# Fitting a nanobody to a Chloroflexota NTPase

The starting design is a 124-residue nanobody: QVKLEESGGGLVQAGGSLRLSCAASERADNVTRMAWFRQAPGAEREFVAVINWATGSTYYADSVKGRFTISRDNAKVTVYLQMNNLKREDTAVYFCAVKVIRYNDGGEYRKVYWGQGTQVTVSS

Its target is an NTPase from Chloroflexota, or possibly one domain of it: MTAPALWLLTGPRGAGKTLFCRRFAEHARAAGWEAAGLLSPAVFENGVKTGILAENLQTGETRPLASAASRPPFDLQLGDWFFDRAALDWGSRVLEDSLPCDLLIVDELGPLELLRAAGWASALPALRQTAYRLGLIVVRTELAANARAALPVAGTIHLDRSSAPEAEALRWWEQLSGDSPA

Predicted complex (target, then binder):
């Protein structure tokens, strides 16, 4: 018997959290699960993060979401990043249309969502509806308590830089999927 | 635009039963899932039950397991919710949702459409 469950994925930058999410979704799809949600892959230039994409997990479609530099269309400053408001709105629509599903992944909920009711904050009510068998939310370690206060979190997966994220994704998929409906 | 027509709501005494139905104006082969959600006054909308349209597999919110049954009629593109042993906390507006396949220049995607809702009131 598996009940709907929401899990946090935490760990430092470079621990492979996005790769974990992709492999986890691949395992779910191989088991016949519908995987949906939103990813935020980083854009690197010469080893330096210069931007953020928003990616629809189900379709692979992307939008440039944020830039380290203020330039059109990246003119909404939120912290150290400049966001494209149209891309934020697009991501919100992706999340609205992801549910119901079997696996929901949101990479990442940050201070905008958890502390300031901004960004993709509409994800919080959607996550509380539990219209998924399994949810996986990437959250910075320092925000995990805020996420637990706002969401029905069942557990936490922590990666560190010594983790093998692909192997961890398989191990956790096997542990969390229990009675796959496939 | 998909139209969803919910029916079967009403007033019932605790311990009683109701059956909801929802017909979608969509081709059956475009439907991936149909589901029921509910919203009580002052509360956030919550998930109730979902059925995979292709396989018939189902799952339920913990609060309704064993009491509610979701089922389908593929030919009519209609989902049902049989609600037994109703409790006062089941009082809510019940919404039908349908998840469908759509296509754009980038290929295939999913879209969710919502019904207007039907009131279920469980009296003591």
């Amino acid at each position: 018997m598996t009940a709907p469950a929401l899990w946090l994925l935490t760990g430092p930058r470079g621990a492979g959290k996005t790769l974990f999410c992709r492999r986890f979704a691949e395992h779910a799809r191989a088991a016949g699960w519908e995987a949906a949600g939103l990813l935020s892959p980083a854009v690197f230039e010469n080893g330096v993060k210069t931007g953020i994409l928003a990616e629809n997990l189900q379709t692979g479609e992307t939008r440039p979401l944020a830039s380290a530099a203020s330039r059109p269309p990246f003119d909404l400053q939120l912290g150290d990043w400049f966001f494209d408001r149209a891309a934020l709105d697009w991501g919100s629509r992706v999340l609205e249309d992801s549910l119901p599903c079997d696996l929901l992944i949101v990479d990442e909920l940050g201070p905008l969502e958890l502390l300031r009711a901004a960004g993709w904050a509409s994800a919080l009510p959607a996550l509380r509806q539990t219209a998924y068998r399994l949810g996986l939310i990437v959250v910075r370690t320092e925000l995990a308590a805020n996420a637990r206060a706002a969401l029905p979190v069942a557990g936490t997966i922590h990666l560190d830089r010594s983790s093998a994220p692909e192997a961890e994704a398989l191990r956790w998929w096997e542990q969390l999927s229990g009675d796959s409906p496939a | 635009q998909v139209k969803l027509e919910e029916s079967g709501g009403g007033l019932v005494q605790a311990g009683g039963s109701l059956r909801l139905s929802c017909a979608a104006s969509e081709r059956a082969d475009n439907v991936t899932r149909m589901a029921w959600f509910r919203q009580a006054p002052g509360a956030e909308r919550e998930f109730v039950a979902v059925i995979n349209w292709a396989t018939g597999s189902t799952y339920y919110a913990d609060s309704v397991k064993g009491r509610f049954t979701i089922s389908r009629d593929n030919a009519k593109v209609t989902v049902y919710l049989q609600m037994n042993n109703l409790k006062r906390e089941d009082t809510a507006v019940y919404f039908c949702a349908v998840k469908v396949i759509r296509y754009n220049d980038g290929g295939e995607y999913r879209k969710v459409y919502w019904g207007q809702g039907t009131q279920v009131t469980v009296s003591s």

Every structure and outcome here is a model's prediction, not an experimental result. Numbering runs sequentially along each chain, without an antibody scheme.

The nanobody sits mostly on target loops. Its Arg33 (CDR1) and Lys99 (CDR3) both form salt bridges with target Glu34. In CDR2, Val50 rests on target Pro100, and Tyr59 on target Tyr132 and Arg133. Framework residues Phe37 and Phe47 meet target Ala131, while CDR3 also reaches target Gln58 and Asp97.

Each design is compared with the parent sequence, the best so far, and only improvements carry forward.

## The loops around target Glu34 and Pro100

Q: What effect do R33M and G107T have on binding?

A: Predicted binding improves, and both substitutions enter the parent sequence. Met33 gives up arginine's salt bridges to target Glu34 and Asp102 and lies against Glu34, Pro100 and Cys101. Binder Thr32 and Asn52 gain hydrogen bonds to those two acids, which may compensate. Thr107 in CDR3 makes no lasting contact, but neither substitution is tested alone.

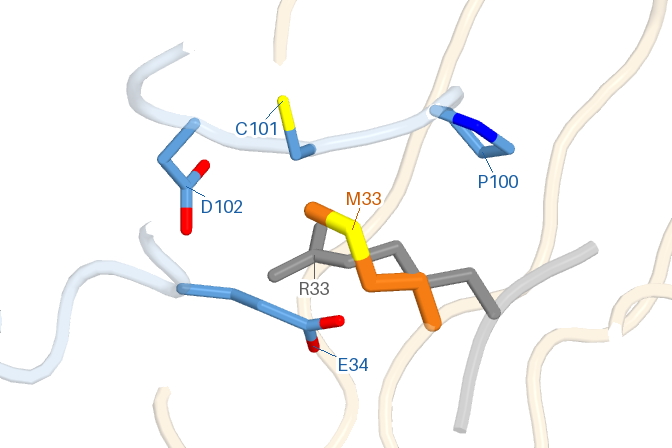
R33M beside target Glu34, Pro100, Cys101 and Asp102, with the old side chain gray, the new one orange and the target blue. Throughout, dashed lines are the polar contacts of just the one model drawn; a bond that most other predictions lack is treated as absent in the text.

Q: Is the design with Y59A and K99S a better binder than its parent?

A: No, it is predicted to be far poorer, with no reliable pose. Alanine removes the ring lying on target Pro4, Tyr132 and Arg133. Serine lacks the charge and reach with which Lys99 engages target Glu34 and the backbone of Ser98 and Pro100. Either loss could be responsible.

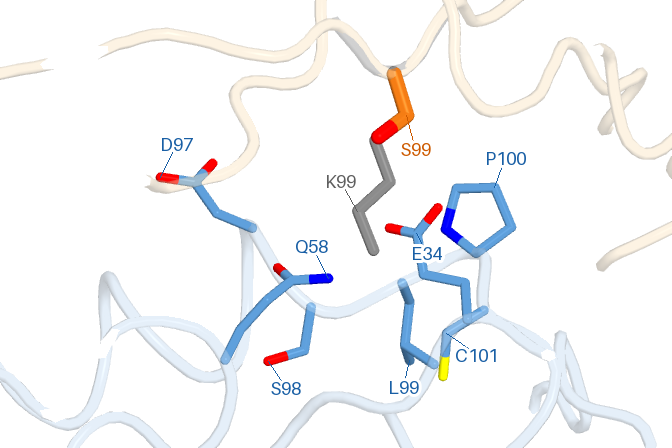
K99S laid onto the parent's pose, near target Glu34, Ser98 and Pro100.

Q: How do N52K and T55V in CDR2 alter the interaction?

A: Its predicted strength is about the same, so the parent stays. Previously, both positions touched target Gly32, and Asn52 also bonded to target Asp102. The pose now differs: Lys52 engages target Glu34 and the Ser98 and Pro100 backbone, while Val55 grazes target Glu34 and Gln58. Lys99's site in the parent thus seems to suit a lysine from either loop.

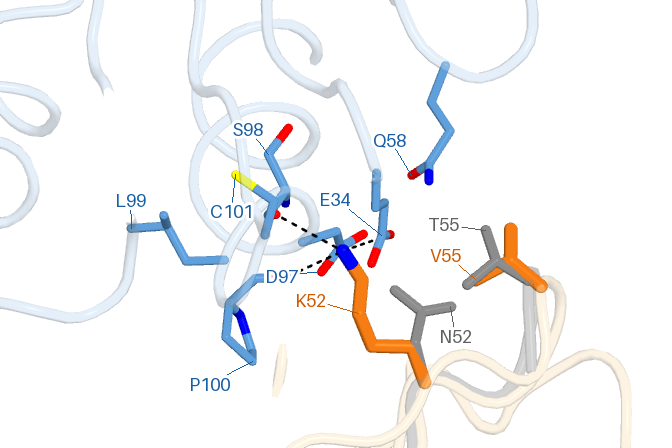
N52K and T55V near target Glu34, Gln58 and Pro100, with the old binder laid onto the new pose.

Q: What is the effect of K99R with R110H in CDR3?

A: Predicted binding suffers greatly, and no dependable pose emerges. Both original residues form salt bridges with target Glu34. A mostly neutral histidine would probably forfeit one, and arginine's broad tip may fit the lysine site poorly.

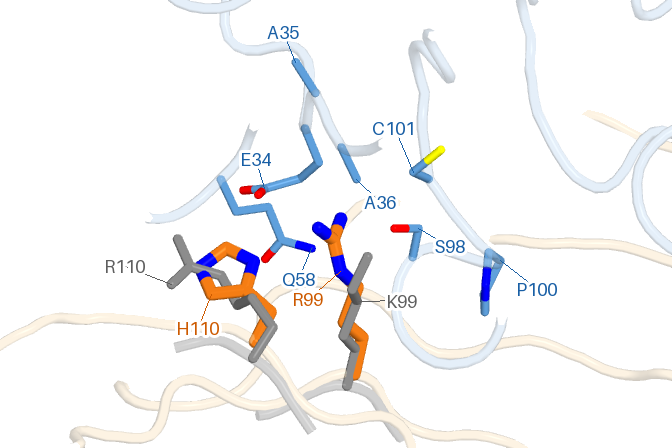
K99R and R110H with target Glu34, Gln58, Ser98 and Pro100.

Q: Do T32N and M33Y in CDR1 make a better binder?

A: No, the prediction is much poorer, and the placement is uncertain. A rigid ring may crowd methionine's spot by target Pro100, while asparagine may miss Thr32's hydrogen bond to target Glu34.

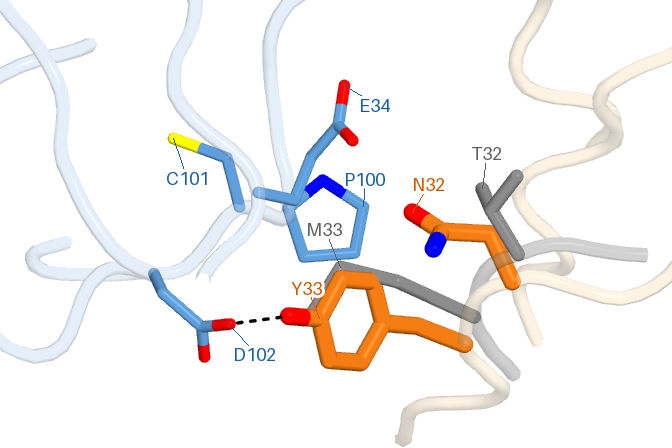
M33Y and T32N with target Glu34, Pro100 and Asp102.

Q: How does R110E change the interaction?

A: The modelled interaction is sharply diminished, leaving no trustworthy pose. Arg110 pairs with target Glu34 and leans on Gln58, so reversing its charge plausibly turns attraction into repulsion.

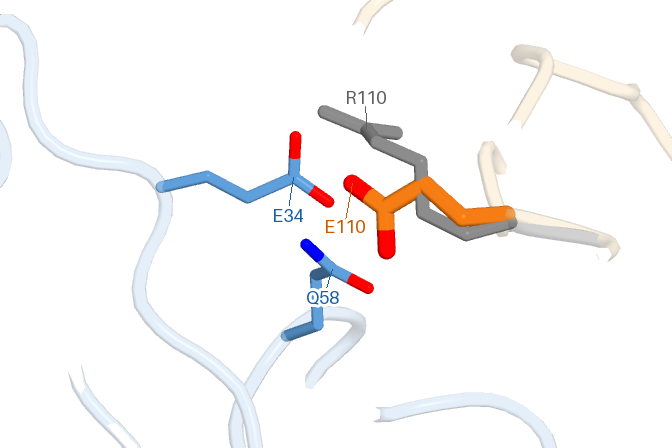
R110E laid onto the parent's pose, beside target Glu34 and Gln58.

Q: How do S57T and K99R affect binding?

A: Computed binding suffers badly. Position 57 in CDR2 only brushes target Arg133 either way. Arg99 keeps lysine's salt bridge and backbone bonds and adds a hydrogen bond to target Gln58. However, binder Met33 leaves target Pro100, and binder Lys65 loses its bond to target Thr2, suggesting that the bulkier side chain may disturb the fit.

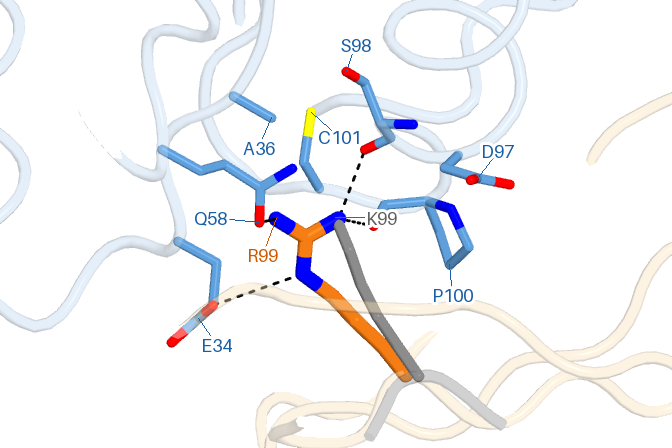
K99R among target Glu34, Gln58, Ser98 and Pro100.

Q: Does the design with M33G and T58I bind better?

A: No, it is expected to bind far worse and cannot be placed reliably. Glycine removes the side chain covering target Glu34, Pro100 and Cys101. That seems the likelier cause, since Thr58 in CDR2 has no stable contact to lose.

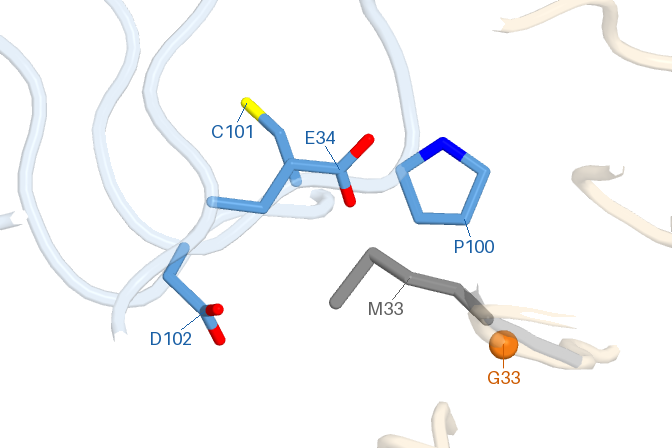
M33G beside target Glu34, Pro100 and Cys101.

## The flanks at target Gln58 and Arg133

Q: What does R110Y do to the interaction?

A: The predicted interaction is enhanced, and Tyr110 joins the parent sequence. The salt bridge to target Glu34 goes, but the ring lies across Gln58 and Thr59, and binder Lys99 gains a hydrogen bond to Gln58. A broad aromatic face apparently serves better here than positive charge.

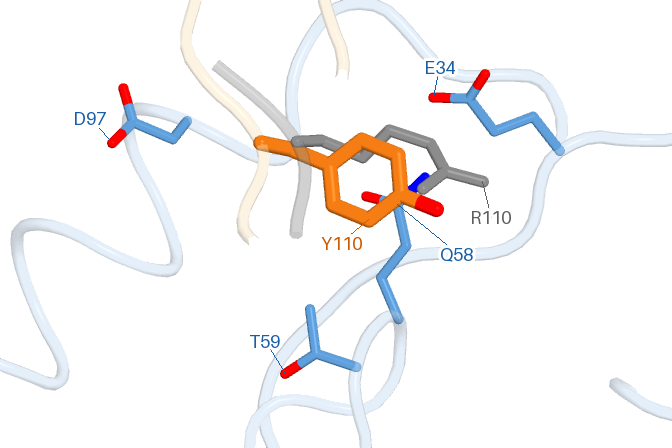
R110Y with target Glu34, Gln58 and Thr59.

Q: What effect does Y59R have?

A: Predicted binding suffers. Arginine still lies along target Ala131, Tyr132 and Arg133, but trades backbone hydrogen bonds at Cys101 and Arg133 for one at Thr130. Its flexibility, or its charge beside Arg133, may count against it.

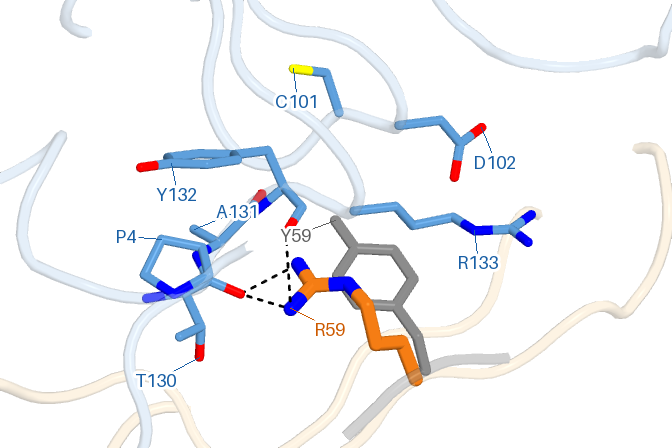
Y59R with target Thr130, Ala131, Tyr132 and Arg133.

Q: Is the Y109R design a better binder?

A: No, the two are predicted to be on par, and the parent stays. Either side chain at this CDR3 position merely skims target Thr59, so little seems at stake.

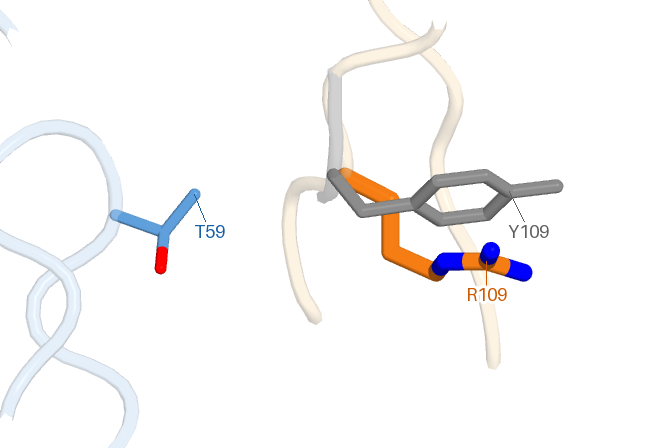
Y109R near target Thr59.

Q: How do S57D and Y110H alter the interaction?

A: The computed interaction is diminished. Asp57 gains a salt bridge to target Arg133, and His110 hydrogen-bonds to target Gln58 but no longer covers Thr59. The new polar contacts may not repay the lost packing and the cost of shedding water.

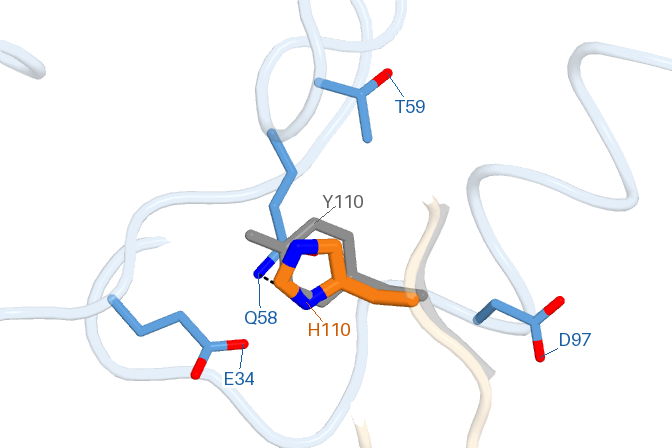
Y110H beside target Gln58 and Thr59.

Q: How does binding respond to A54K in CDR2 and I101R in CDR3?

A: Predicted binding improves, and both substitutions carry forward. Neither position touches the target consistently, before or after, so the contacts do not explain the gain.

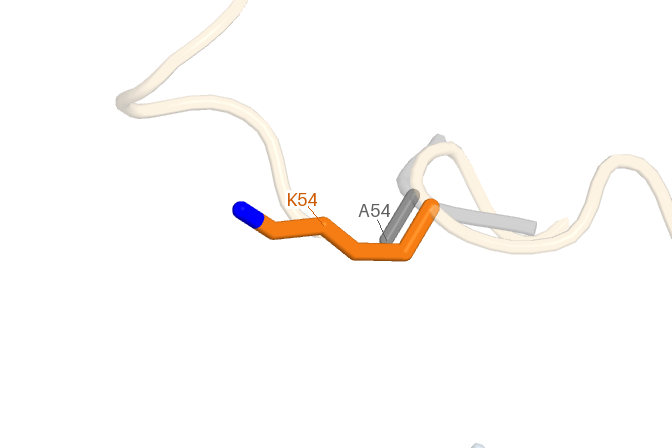
A54K, with no target residue close enough to draw.

Q: Do S57M and Y59E give a better binder?

A: No, a poorer one is predicted. Met57 exchanges a hydrogen bond to target Arg133 for packing against Trp33, Asp102 and Arg133. Glu59 forms a salt bridge with target Arg133 but loses tyrosine's packing and backbone bond at Tyr132, which may matter more.

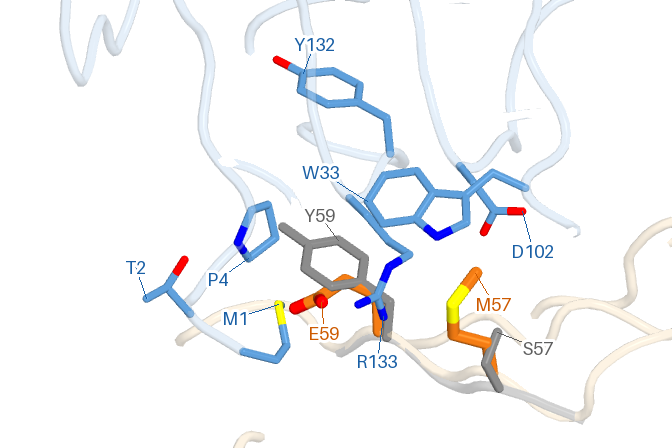
Y59E and S57M with target Trp33, Asp102, Tyr132 and Arg133.

## Across the face, from CDR1 to CDR3

Q: How does M33Y alone change the interaction?

A: The modelled interaction weakens. Tyrosine keeps methionine's partners and adds hydrogen bonds to target Asp102, and the framework gains contacts. Yet binder Thr32 lets go of target Glu34, and binder Asn52 and Thr55 release target Gly32. The ring seems to fit at its neighbours' expense.

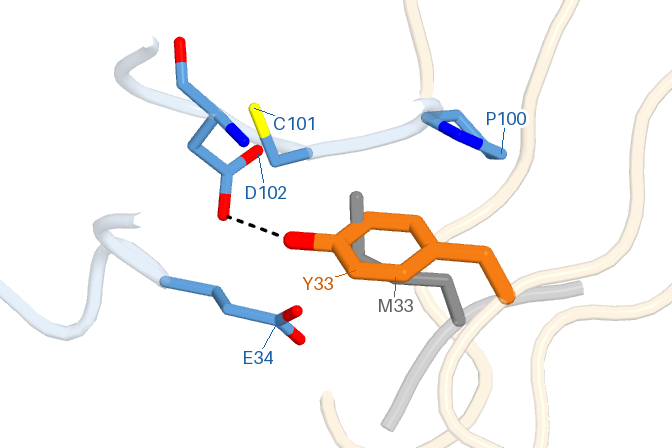
M33Y against target Glu34, Pro100, Cys101 and Asp102.

Q: What is the effect of Y59K with Y110L?

A: Predicted binding suffers severely. Lys59 keeps the backbone bond to target Tyr132 but loses the packing there and on Arg133. Leu110 touches target Glu34 and Gln58, leaving Thr59. Removing two aromatic surfaces probably compounds the cost.

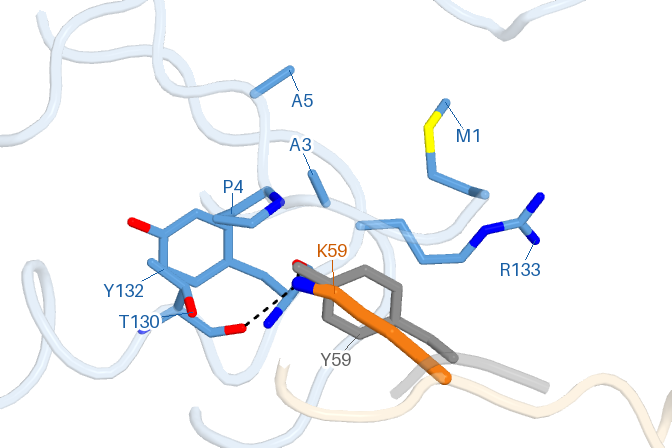
Y59K near target Pro4, Tyr132 and Arg133.

Q: Is the design with T32D and M33K better than its parent?

A: No, it is computed to be a poorer binder. Lys33 forms salt bridges with target Glu34 and Asp102 but leaves Cys101. Asp32 replaces a hydrogen bond to target Glu34 with a nearby negative charge, which probably repels it. Binder Asn52 and Thr55 also lose their contacts.

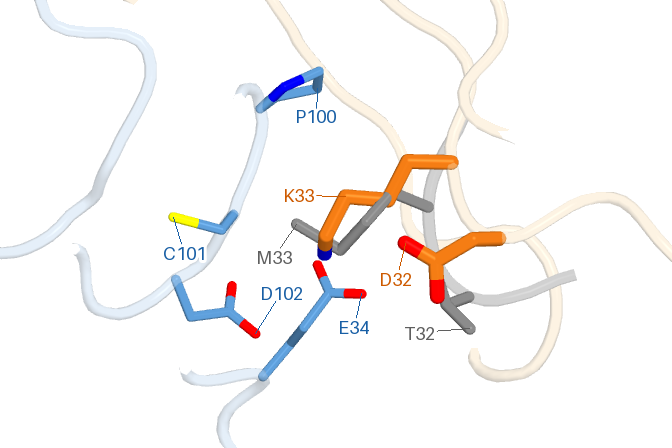
M33K and T32D with target Glu34, Pro100 and Asp102.

Q: How does Y110L alone alter the interaction?

A: The predicted interaction is diminished. Leucine again swaps target Thr59 for Glu34, and binder Lys99 loses its hydrogen bond to target Gln58. Hydrophobic bulk alone seems unable to replace tyrosine.

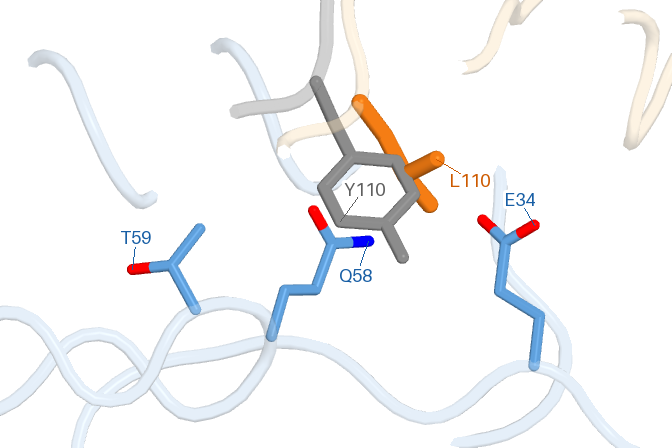
Y110L beside target Glu34, Gln58 and Thr59.

## The whole interface

The best design carries R33M, A54K, I101R, G107T and R110Y. It is predicted to bind far better than the start, with a confidently modelled interface.

Its sequence is: QVKLEESGGGLVQAGGSLRLSCAASERADNVTMMAWFRQAPGAEREFVAVINWKTGSTYYADSVKGRFTISRDNAKVTVYLQMNNLKREDTAVYFCAVKVRRYNDGTEYYKVYWGQGTQVTVSS

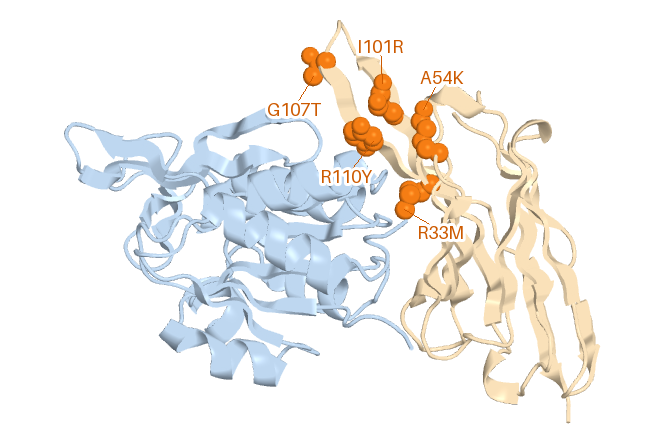
The final complex, with the target pale blue, the binder pale orange and side chains that differ from the start as orange spheres.

The predictions favor a binder centred on target Glu34 and Pro100. At binder position 99 they favor lysine, which pairs with the acid and bonds to nearby backbone, although its replacements all come with a second substitution. Beside it, they favor flexible, nonpolar Met33, with neutral hydrogen-bonding residues at 32 and 52.

On the flanks they favor tyrosines: binder Tyr59 against target Tyr132 and Arg133, and binder Tyr110 across target Gln58 and Thr59. Binder Lys54 and Arg101 are favored as a pair, for no evident structural reason.

They disfavor acids facing target Glu34, tyrosine and probably glycine at binder position 33, and trading either flanking ring for the charged or smaller side chains tried. An added salt bridge is no assurance of better predicted binding when existing packing is lost.